Designing a minibinder for a bacterial Hpt domain

How do you bind a helical surface where greasy side chains sit right beside acidic ones? That is the problem posed by this site on an Hpt domain-containing protein. Its isoleucines, leucines and methionine can be buried away from water, but any charged or polar group covered along the way needs a new partner.

Our candidate is an 80-residue minibinder. Each round mutates the parent sequence, meaning the best binder so far, and compares the result with it. Every structure and binding effect here is a computational prediction, not a measurement.

The target sequence: MSSEIIDLDILNELKEIMEDDFDELIETFIDDGQKQVDDLRVAIDASIAPDIRRIAHTLKGSSANLGANALSETCKVLEHDAAEDNLSDANNQYEKIKNAYEAVKASLAENF

The starting binder: SRREKRKVERILERLHRRGVRDPRRLTTIKVILYQLLILERREGGGLSVEELKEIFREAAEEAGLDVSDDIIDAIFAEFV

The two are predicted to dock like this:
């Protein structure tokens, strides 16, 4: 269950080897991630598929870096749909992404 | 460790000189390199350079990072 939200074993090993760089990685993820979730809402409201695809792609990559596999997979689905100009499920996928991002953020705050 | 961190920093500096300047791409590369160093600790140095390159390619694809073979070769020129 906890590994679906975030892989704490990988993060603890990264923390050990990255030293000061780890804190910067976490802080940047949280700051950038919040903006990406906010921008994603705007892009979906405007139905701009290229922007949706680009934002989802970026959050997919940054969440994969942290072992946040559930968040990354949800971003991948929206990225794929937007790349095919299929926005019919975009609001549902946004809510999944937002909820997964909040769960990742809460887990990071609790453990780091 | 400081030695591992300096190795990663040297690689990133070389990539910057080769035109890899996007901070998000560099951060993703940095994280993958640290993941490879962790894997090498566990394997006791039993992975060849070619195996490490392939693991890097798989991790890069998973993270949505598009890197050429030339850039991968540059990364691993000093990874040993």
């Amino acid at each position: 269950m906890s590994s679906e939200i975030i892989d704490l074993d990988i993060l603890n090993e990264l923390k050990e080897i990255m030293e000061d760089d780890f804190d910067e990685l976490i802080e940047t993820f949280i700051d950038d991630g919040q903006k990406q979730v906010d921008d994603l809402r705007v892009a979906i409201d405007a139905s701009i598929a290229p922007d949706i695809r680009r934002i989802a792609h970026t959050l997919k990559g940054s969440s994969a870096n942290l072992g946040a596999n559930a968040l990354s997979e949800t971003c991948k689905v929206l990225e794929h749909d937007a790349a095919e100009d299929n926005l019919s499920d975009a609001n549902n996928q946004y809510e999944k992404i937002k909820n997964a991002y909040e769960a990742v953020k809460a887990s990071l705050a609790e453990n780091f | 460790s400081r030695r591992e961190k300096r190795k990663v920093e040297r690689i990133l500096e070389r990539l910057h000189r080769r035109g890899v300047r996007d901070p998000r791409r560099l951060t993703t590369i940095k994280v993958i390199l640290y993941q490879l160093l962790i894997l090498e600790r566990r394997e006791g140095g039993g992975l060849s350079v070619e195996e490490l390159k392939e693991i890097f390619r798989e991790a890069a694809e998973e993270a949505g990072l598009d890197v050429s073979d030339d850039i991968i070769d540059a990364i691993f020129a000093e990874f040993v």

Round one changes glycine 64, in a binder loop, to serine. Once this mutation is made, the predicted interaction with the target is strengthened. Glycine offers only a backbone hydrogen bond to the target's His57. Serine packs against that histidine and hydrogen bonds to the backbone of both His57 and Gly61, so a small polar side chain seems to suit the spot. Nearby, binder Ala63 settles against the target's Asn65, while binder Thr28 loses its hydrogen bond there. Ser64 joins the parent sequence.

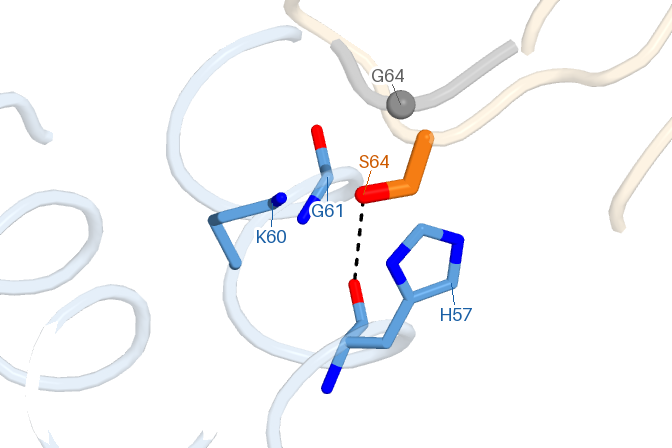
Glycine 64 to serine beside target His57, Lys60 and Gly61, with the old residue gray, the new one orange and the target's residues blue. Each close-up shows one of several predicted models, with close polar atoms joined by dashes; the text goes by what most predictions agree on, which may be fewer bonds.

Round two takes isoleucine 38, on the binder's second helix, to proline. Here the computed binding verdict is strongly unfavorable. Isoleucine rests on the target's Glu13, Leu14 and Ile17, whereas proline makes no lasting contact. Proline also lacks the backbone NH that a helix relies on, which may add to the damage.

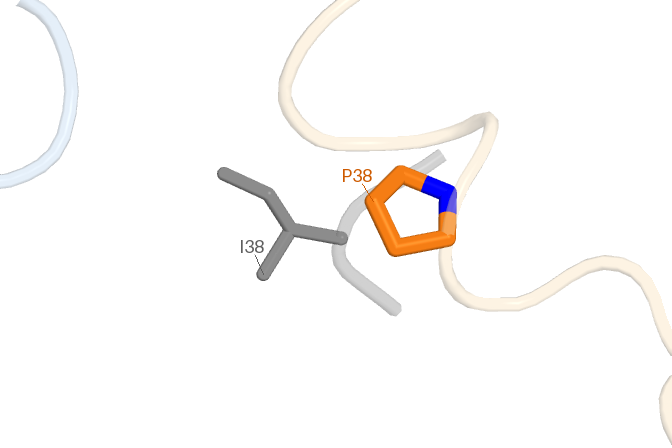
Isoleucine 38 to proline, with the old binder superimposed on the new pose.

Next, lysine 5 in the first helix becomes arginine. The complex is predicted to form about as readily as before. Arginine keeps lysine's salt bridge to the target's Asp21 and also packs and pairs with Glu19. The added contacts bring no clear benefit, so the parent keeps its lysine.

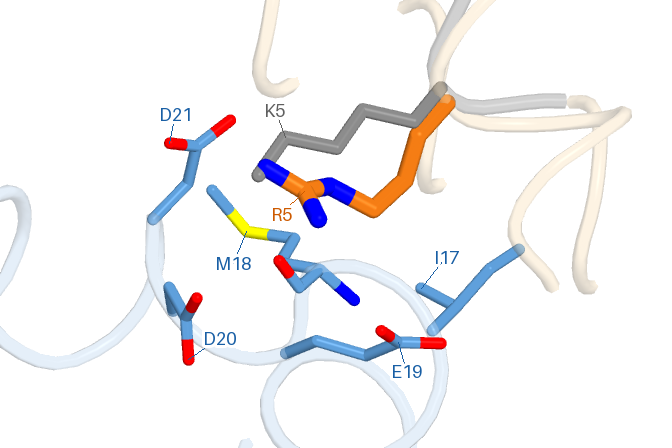
Lysine 5 to arginine, with target Ile17, Met18, Glu19, Asp20 and Asp21.

Round four changes serine 64 to aspartate. With this mutation, modelled binding would probably be compromised. Aspartate hydrogen bonds to the target's His57 and forms a salt bridge with Lys60, but it gives up serine's bonds to the target backbone and brings a negative charge close to Glu79. Those costs seem to outweigh the new ion pair.

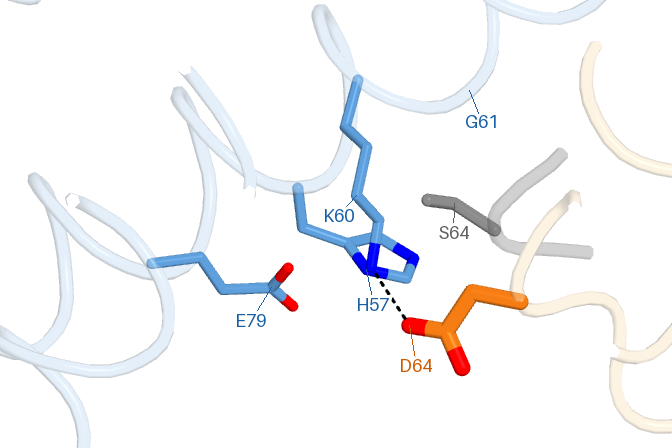
Serine 64 to aspartate, with target His57, Lys60, Gly61 and Glu79.

Round five combines isoleucine 32 to tyrosine, arginine 42 to lysine and glutamate 62 to tyrosine. This variant loses predicted affinity. Positions 32 and 62 only graze the target before and after, and Lys42 keeps the salt bridge to its Glu13. Binder Ser64 trades its hold on the target's His57 for a hydrogen bond to Lys60. That may matter, but we cannot blame any single mutation.

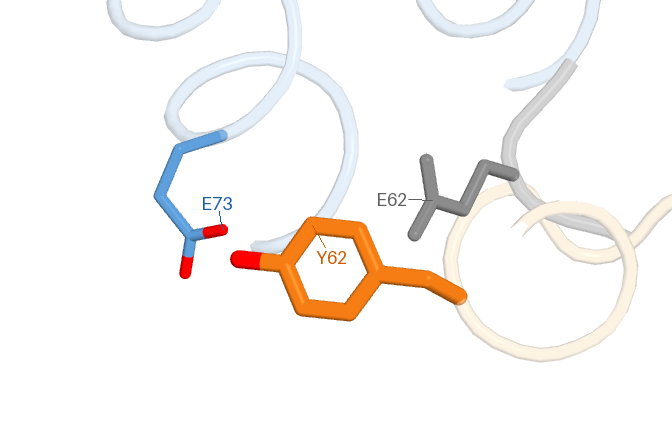
Glutamate 62 to tyrosine, with target Glu73.

Round six brings threonine 28 to leucine, tyrosine 34 to serine and serine 64 to glycine. Introduced into the parent sequence, they produce a loss in computed binding. Position 28 stays marginal. On the second helix, Tyr34 covers the target's Ile17 and Met18, but serine reaches only Ile17. Glycine, meanwhile, gives up the loop's hydrogen bonds to the target backbone. Either loss could contribute.

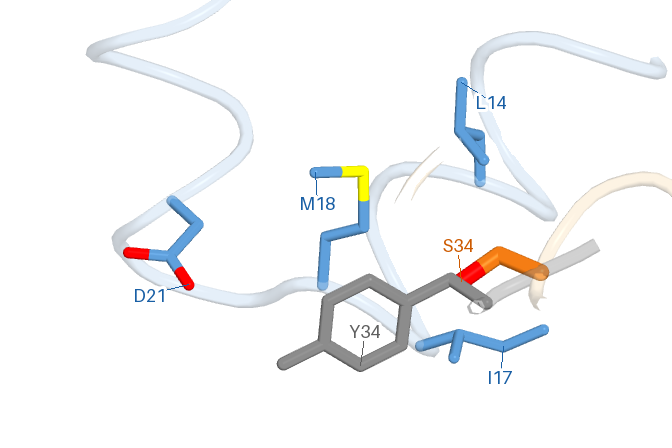
Tyrosine 34 to serine, with target Leu14, Ile17, Met18 and Asp21.

Round seven changes tyrosine 34 to alanine on its own. Once it is made, the modelled interaction is undermined. Like serine, alanine touches the target's Ile17 but falls short of Met18. Binder Lys30 picks up contact with that methionine, apparently a poor substitute for a broad aromatic ring lying across both hydrophobic side chains.

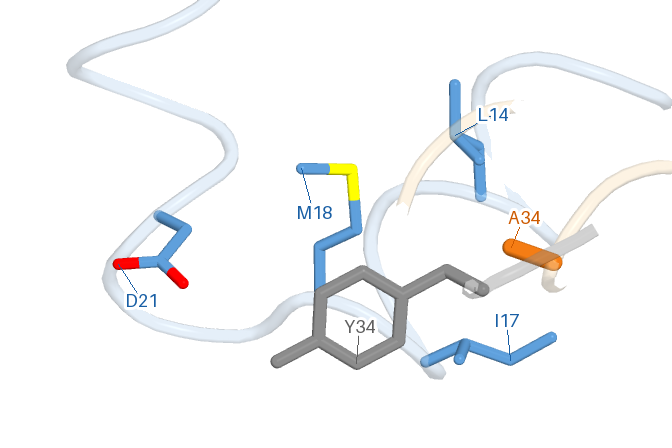
Tyrosine 34 to alanine, with target Leu14, Ile17, Met18 and Asp21.

Looking at isoleucine 38 to glutamine, the predicted verdict is heavily unfavorable. Where isoleucine packs on the target's Glu13, Leu14 and Ile17, glutamine merely brushes Glu13, Glu16 and Ile17. Glutamine is comfortable in helices, so the likelier problem is a polar amide facing a greasy patch.

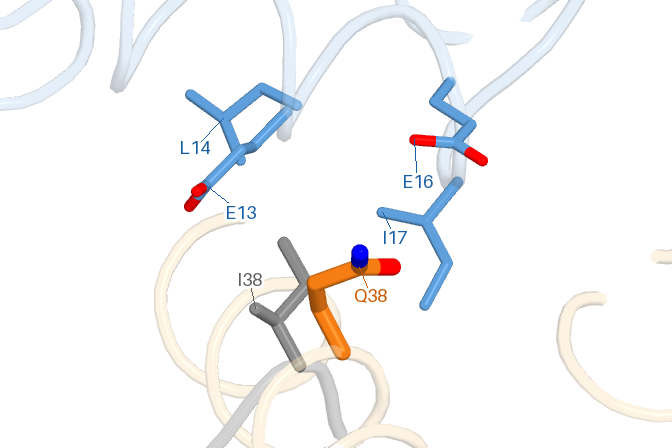
Isoleucine 38 to glutamine, with target Glu13, Leu14, Glu16 and Ile17.

Round nine changes glutamine 35, also on the second helix, to lysine. The complex is now expected to form more readily. Glutamine only skims the target's Leu14 and Asn65. Lysine packs on Ile10 and Leu14 and hydrogen bonds to both the side chain and backbone of Asn65. A hydrocarbon stem with a charged tip appears well matched to this border between nonpolar and polar surface. Lys35 is carried forward.

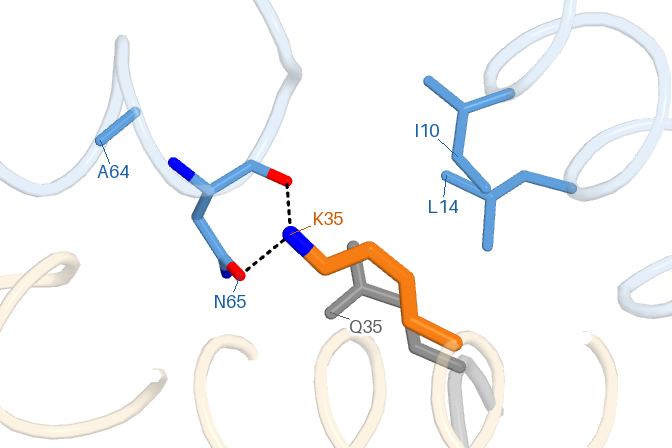
Glutamine 35 to lysine, with target Ile10, Leu14, Ala64 and Asn65.

If lysine 35 then became arginine, computed binding would probably suffer. The charge is the same, yet lysine's packing and hydrogen bonds give way to glancing contact with the target's Leu14, Ala64 and Asn65. Arginine's wide, flat end may not fit where the compact amine does.

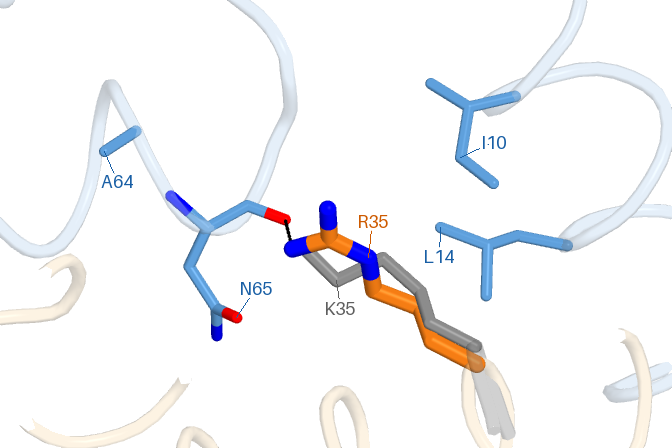
Lysine 35 to arginine, with target Ile10, Leu14, Ala64 and Asn65.

Round eleven combines tyrosine 34 to tryptophan, lysine 35 to tryptophan and glutamate 62 to isoleucine. This variant loses a great deal of predicted affinity. The binder can no longer be placed reliably on the target, so there are no new contacts to interpret. Adjacent tryptophans could crowd the surface that Tyr34 and Lys35 cover, but that is a guess.

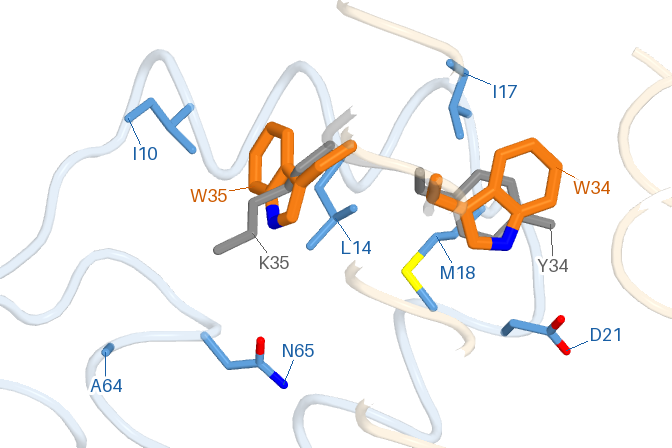
Tyrosine 34 and lysine 35 to tryptophan, with target Ile10, Leu14, Ile17, Met18, Asp21, Ala64 and Asn65.

Introduced into the parent sequence, isoleucine 38 to valine produces a loss in modelled binding. Valine still packs on the target's Glu13 and Ile17 but, one carbon shorter, misses Leu14. The penalty is milder than with proline or glutamine, suggesting that both hydrophobic character and reach count.

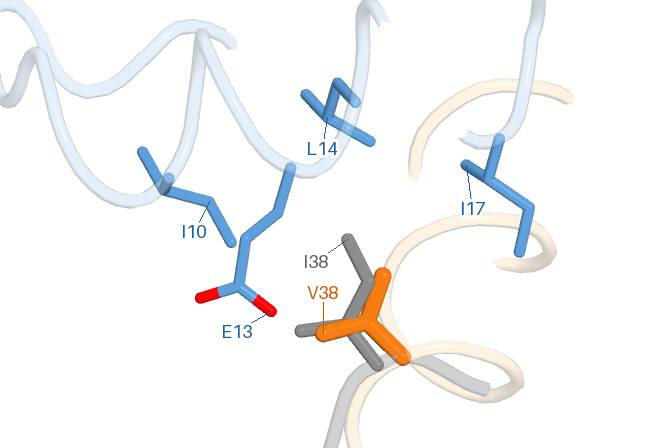
Isoleucine 38 to valine, with target Ile10, Glu13, Leu14 and Ile17.

Once serine 64 becomes asparagine, the predicted interaction weakens. Asparagine keeps the hydrogen bond to the target's His57 backbone and packs on His57 and Gly61, but the bond to Gly61 disappears. Binder Lys35 also slips off the target's Leu14. Since this side chain is neutral, size and geometry probably matter here as well as charge.

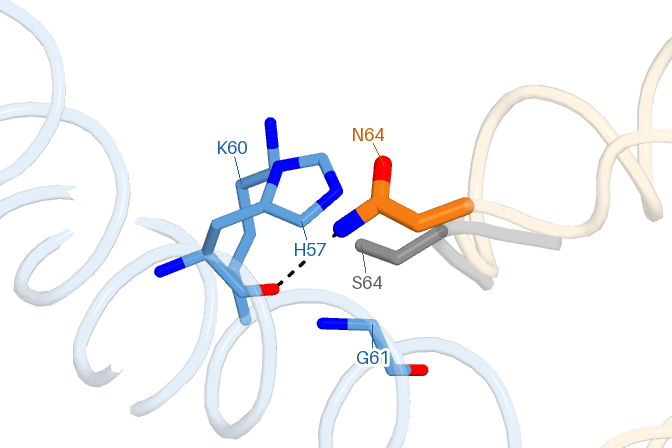
Serine 64 to asparagine, with target His57, Lys60 and Gly61.

For isoleucine 38 to glutamate, in round fourteen, the computed verdict is sharply unfavorable. Of isoleucine's partners on the target, only Ile17 remains, and binder Lys35 loses contact with the target's Ile10. A carboxylate is costly to strip of water, and is probably doubly unwelcome on a hydrophobic patch edged with acids.

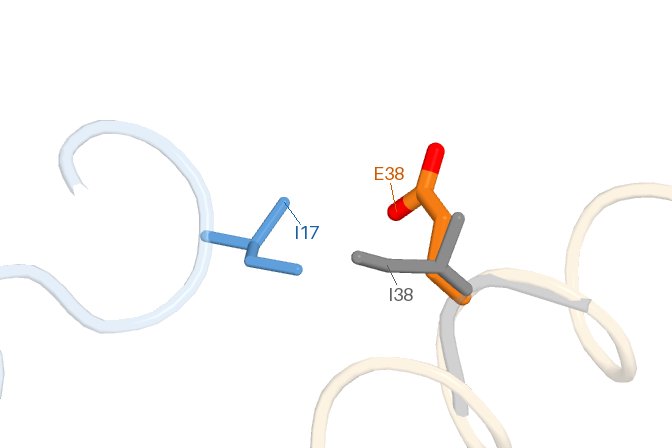
Isoleucine 38 to glutamate beside target Ile17, with the old binder superimposed on the new pose.

Round fifteen makes lysine 5 to arginine, threonine 27 to glutamate and tyrosine 34 to phenylalanine. With these, the complex is predicted to form more readily. Arg5 exchanges the salt bridge to the target's Asp21 for one to Glu19 and packs along Ile17, Met18 and Glu19. On the second helix, Glu27 rests on the target's Leu25 and Thr28, where threonine hardly reached Leu25. Phe34 covers the target's Ile17 and Met18 just as tyrosine does, so the hydroxyl looks dispensable. Arginine alone was neutral in an earlier parent, and the credit cannot be divided. All three mutations are carried forward.

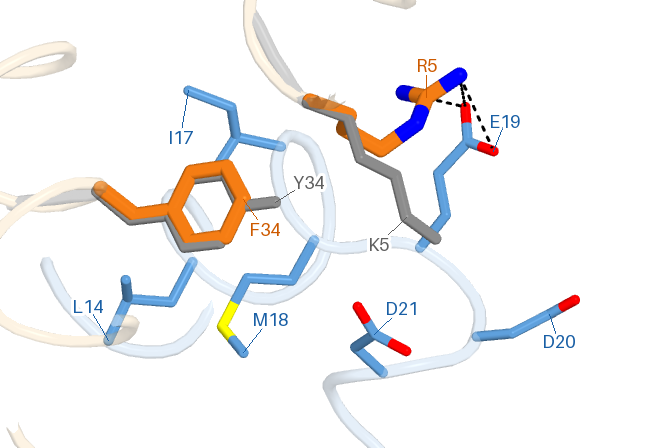
Lysine 5 to arginine and tyrosine 34 to phenylalanine, with target Leu14, Ile17, Met18, Glu19, Asp20 and Asp21.

Round sixteen combines arginine 42 to lysine, alanine 63 to glutamate and serine 64 to leucine. Together, they would probably compromise modelled binding severely. Lys42 still pairs with the target's Glu13, and Glu63, on the third helix, adds Ala64 to alanine's contact with Asn65. Leucine packs on the target's His57 and Lys60 but cannot replace serine's hydrogen bonding, and binder Lys35 loses a hydrogen bond to Asn65. Leucine is a plausible suspect, though it is not tested alone.

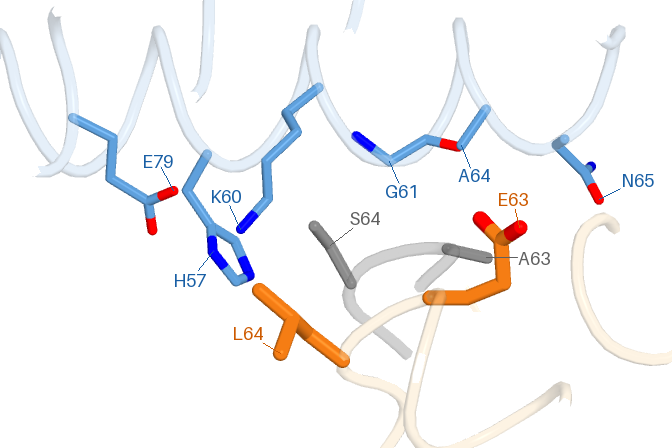
Serine 64 to leucine and alanine 63 to glutamate, with target His57, Lys60, Gly61, Ala64, Asn65 and Glu79.

The isoleucine 38 to asparagine variant loses much of its predicted affinity. In this parent, isoleucine packs on the target's Ile10 as well as Glu13, Leu14 and Ile17. Asparagine makes only faint contact with Glu13 and Ile17, and neighboring binder Leu37 comes off Ile17. Again, a polar group seems unable to stand in for hydrocarbon here.

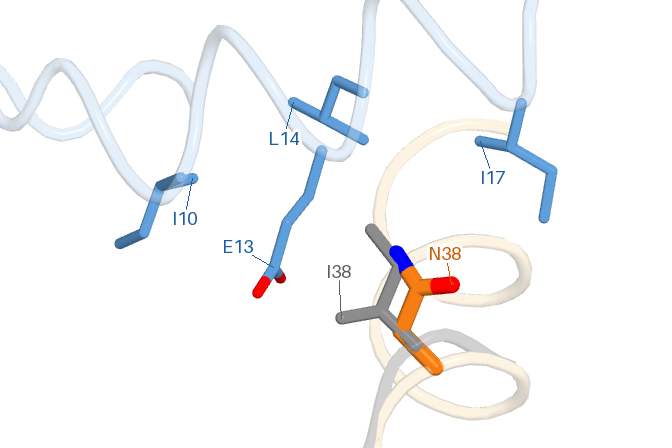
Isoleucine 38 to asparagine, with target Ile10, Glu13, Leu14 and Ile17.

Introduced into the parent sequence, leucine 37 to isoleucine produces no net change in computed binding. Both isomers pack on the target's Ile17. Binder Ile38 loses its own contact there and Arg5 leaves the target's Met18, without evident cost. Position 37 appears to tolerate this change of shape, and the parent keeps leucine.

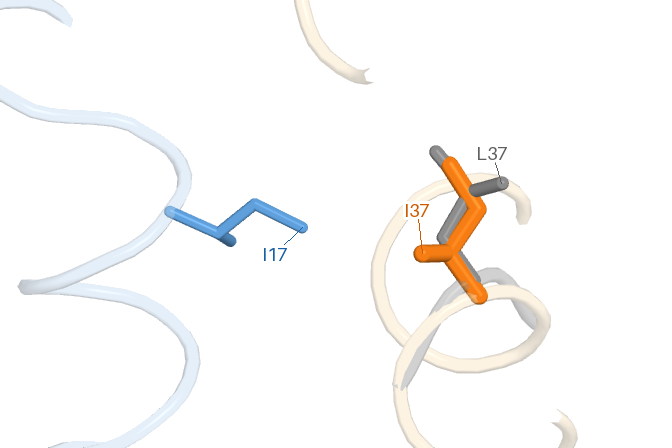
Leucine 37 to isoleucine, with target Ile17.

The best design overall is the parent from round fifteen, carrying Arg5, Glu27, Phe34, Lys35 and Ser64. It is predicted to bind far better than the starting binder, and its interface is modelled with confidence.

Its sequence: SRRERRKVERILERLHRRGVRDPRRLETIKVILFKLLILERREGGGLSVEELKEIFREAAEEASLDVSDDIIDAIFAEFV

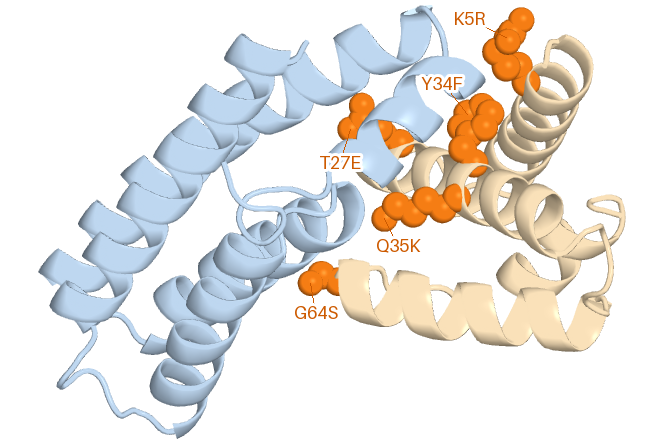
The whole final complex, with the target pale blue, the binder pale orange and the side chains that differ from the start as orange spheres.

So what does this target want? The predictions favor a hydrophobic center on the binder's second helix, facing the target's Ile10, Leu14, Ile17 and Met18. That means isoleucine at binder position 38, phenylalanine or tyrosine at 34, and leucine or isoleucine at 37. They also favor two closely fitted polar side chains: lysine at 35, reaching past the target's Leu14 to Asn65, and serine at 64, bonding to the backbone of its His57 and Gly61.

Around the edge, binder Arg5, Arg24, Lys30, Arg41 and Arg42 pair with the target's Glu19, Asp32, Asp21, Glu16 and Glu13, respectively. Most of those positions are untested, and an extra salt bridge is no guarantee of a predicted gain. Above all, the predictions argue against proline or polar residues at binder position 38, and less strongly against valine there, a small side chain at 34, arginine at 35, and glycine or the larger residues tried at 64.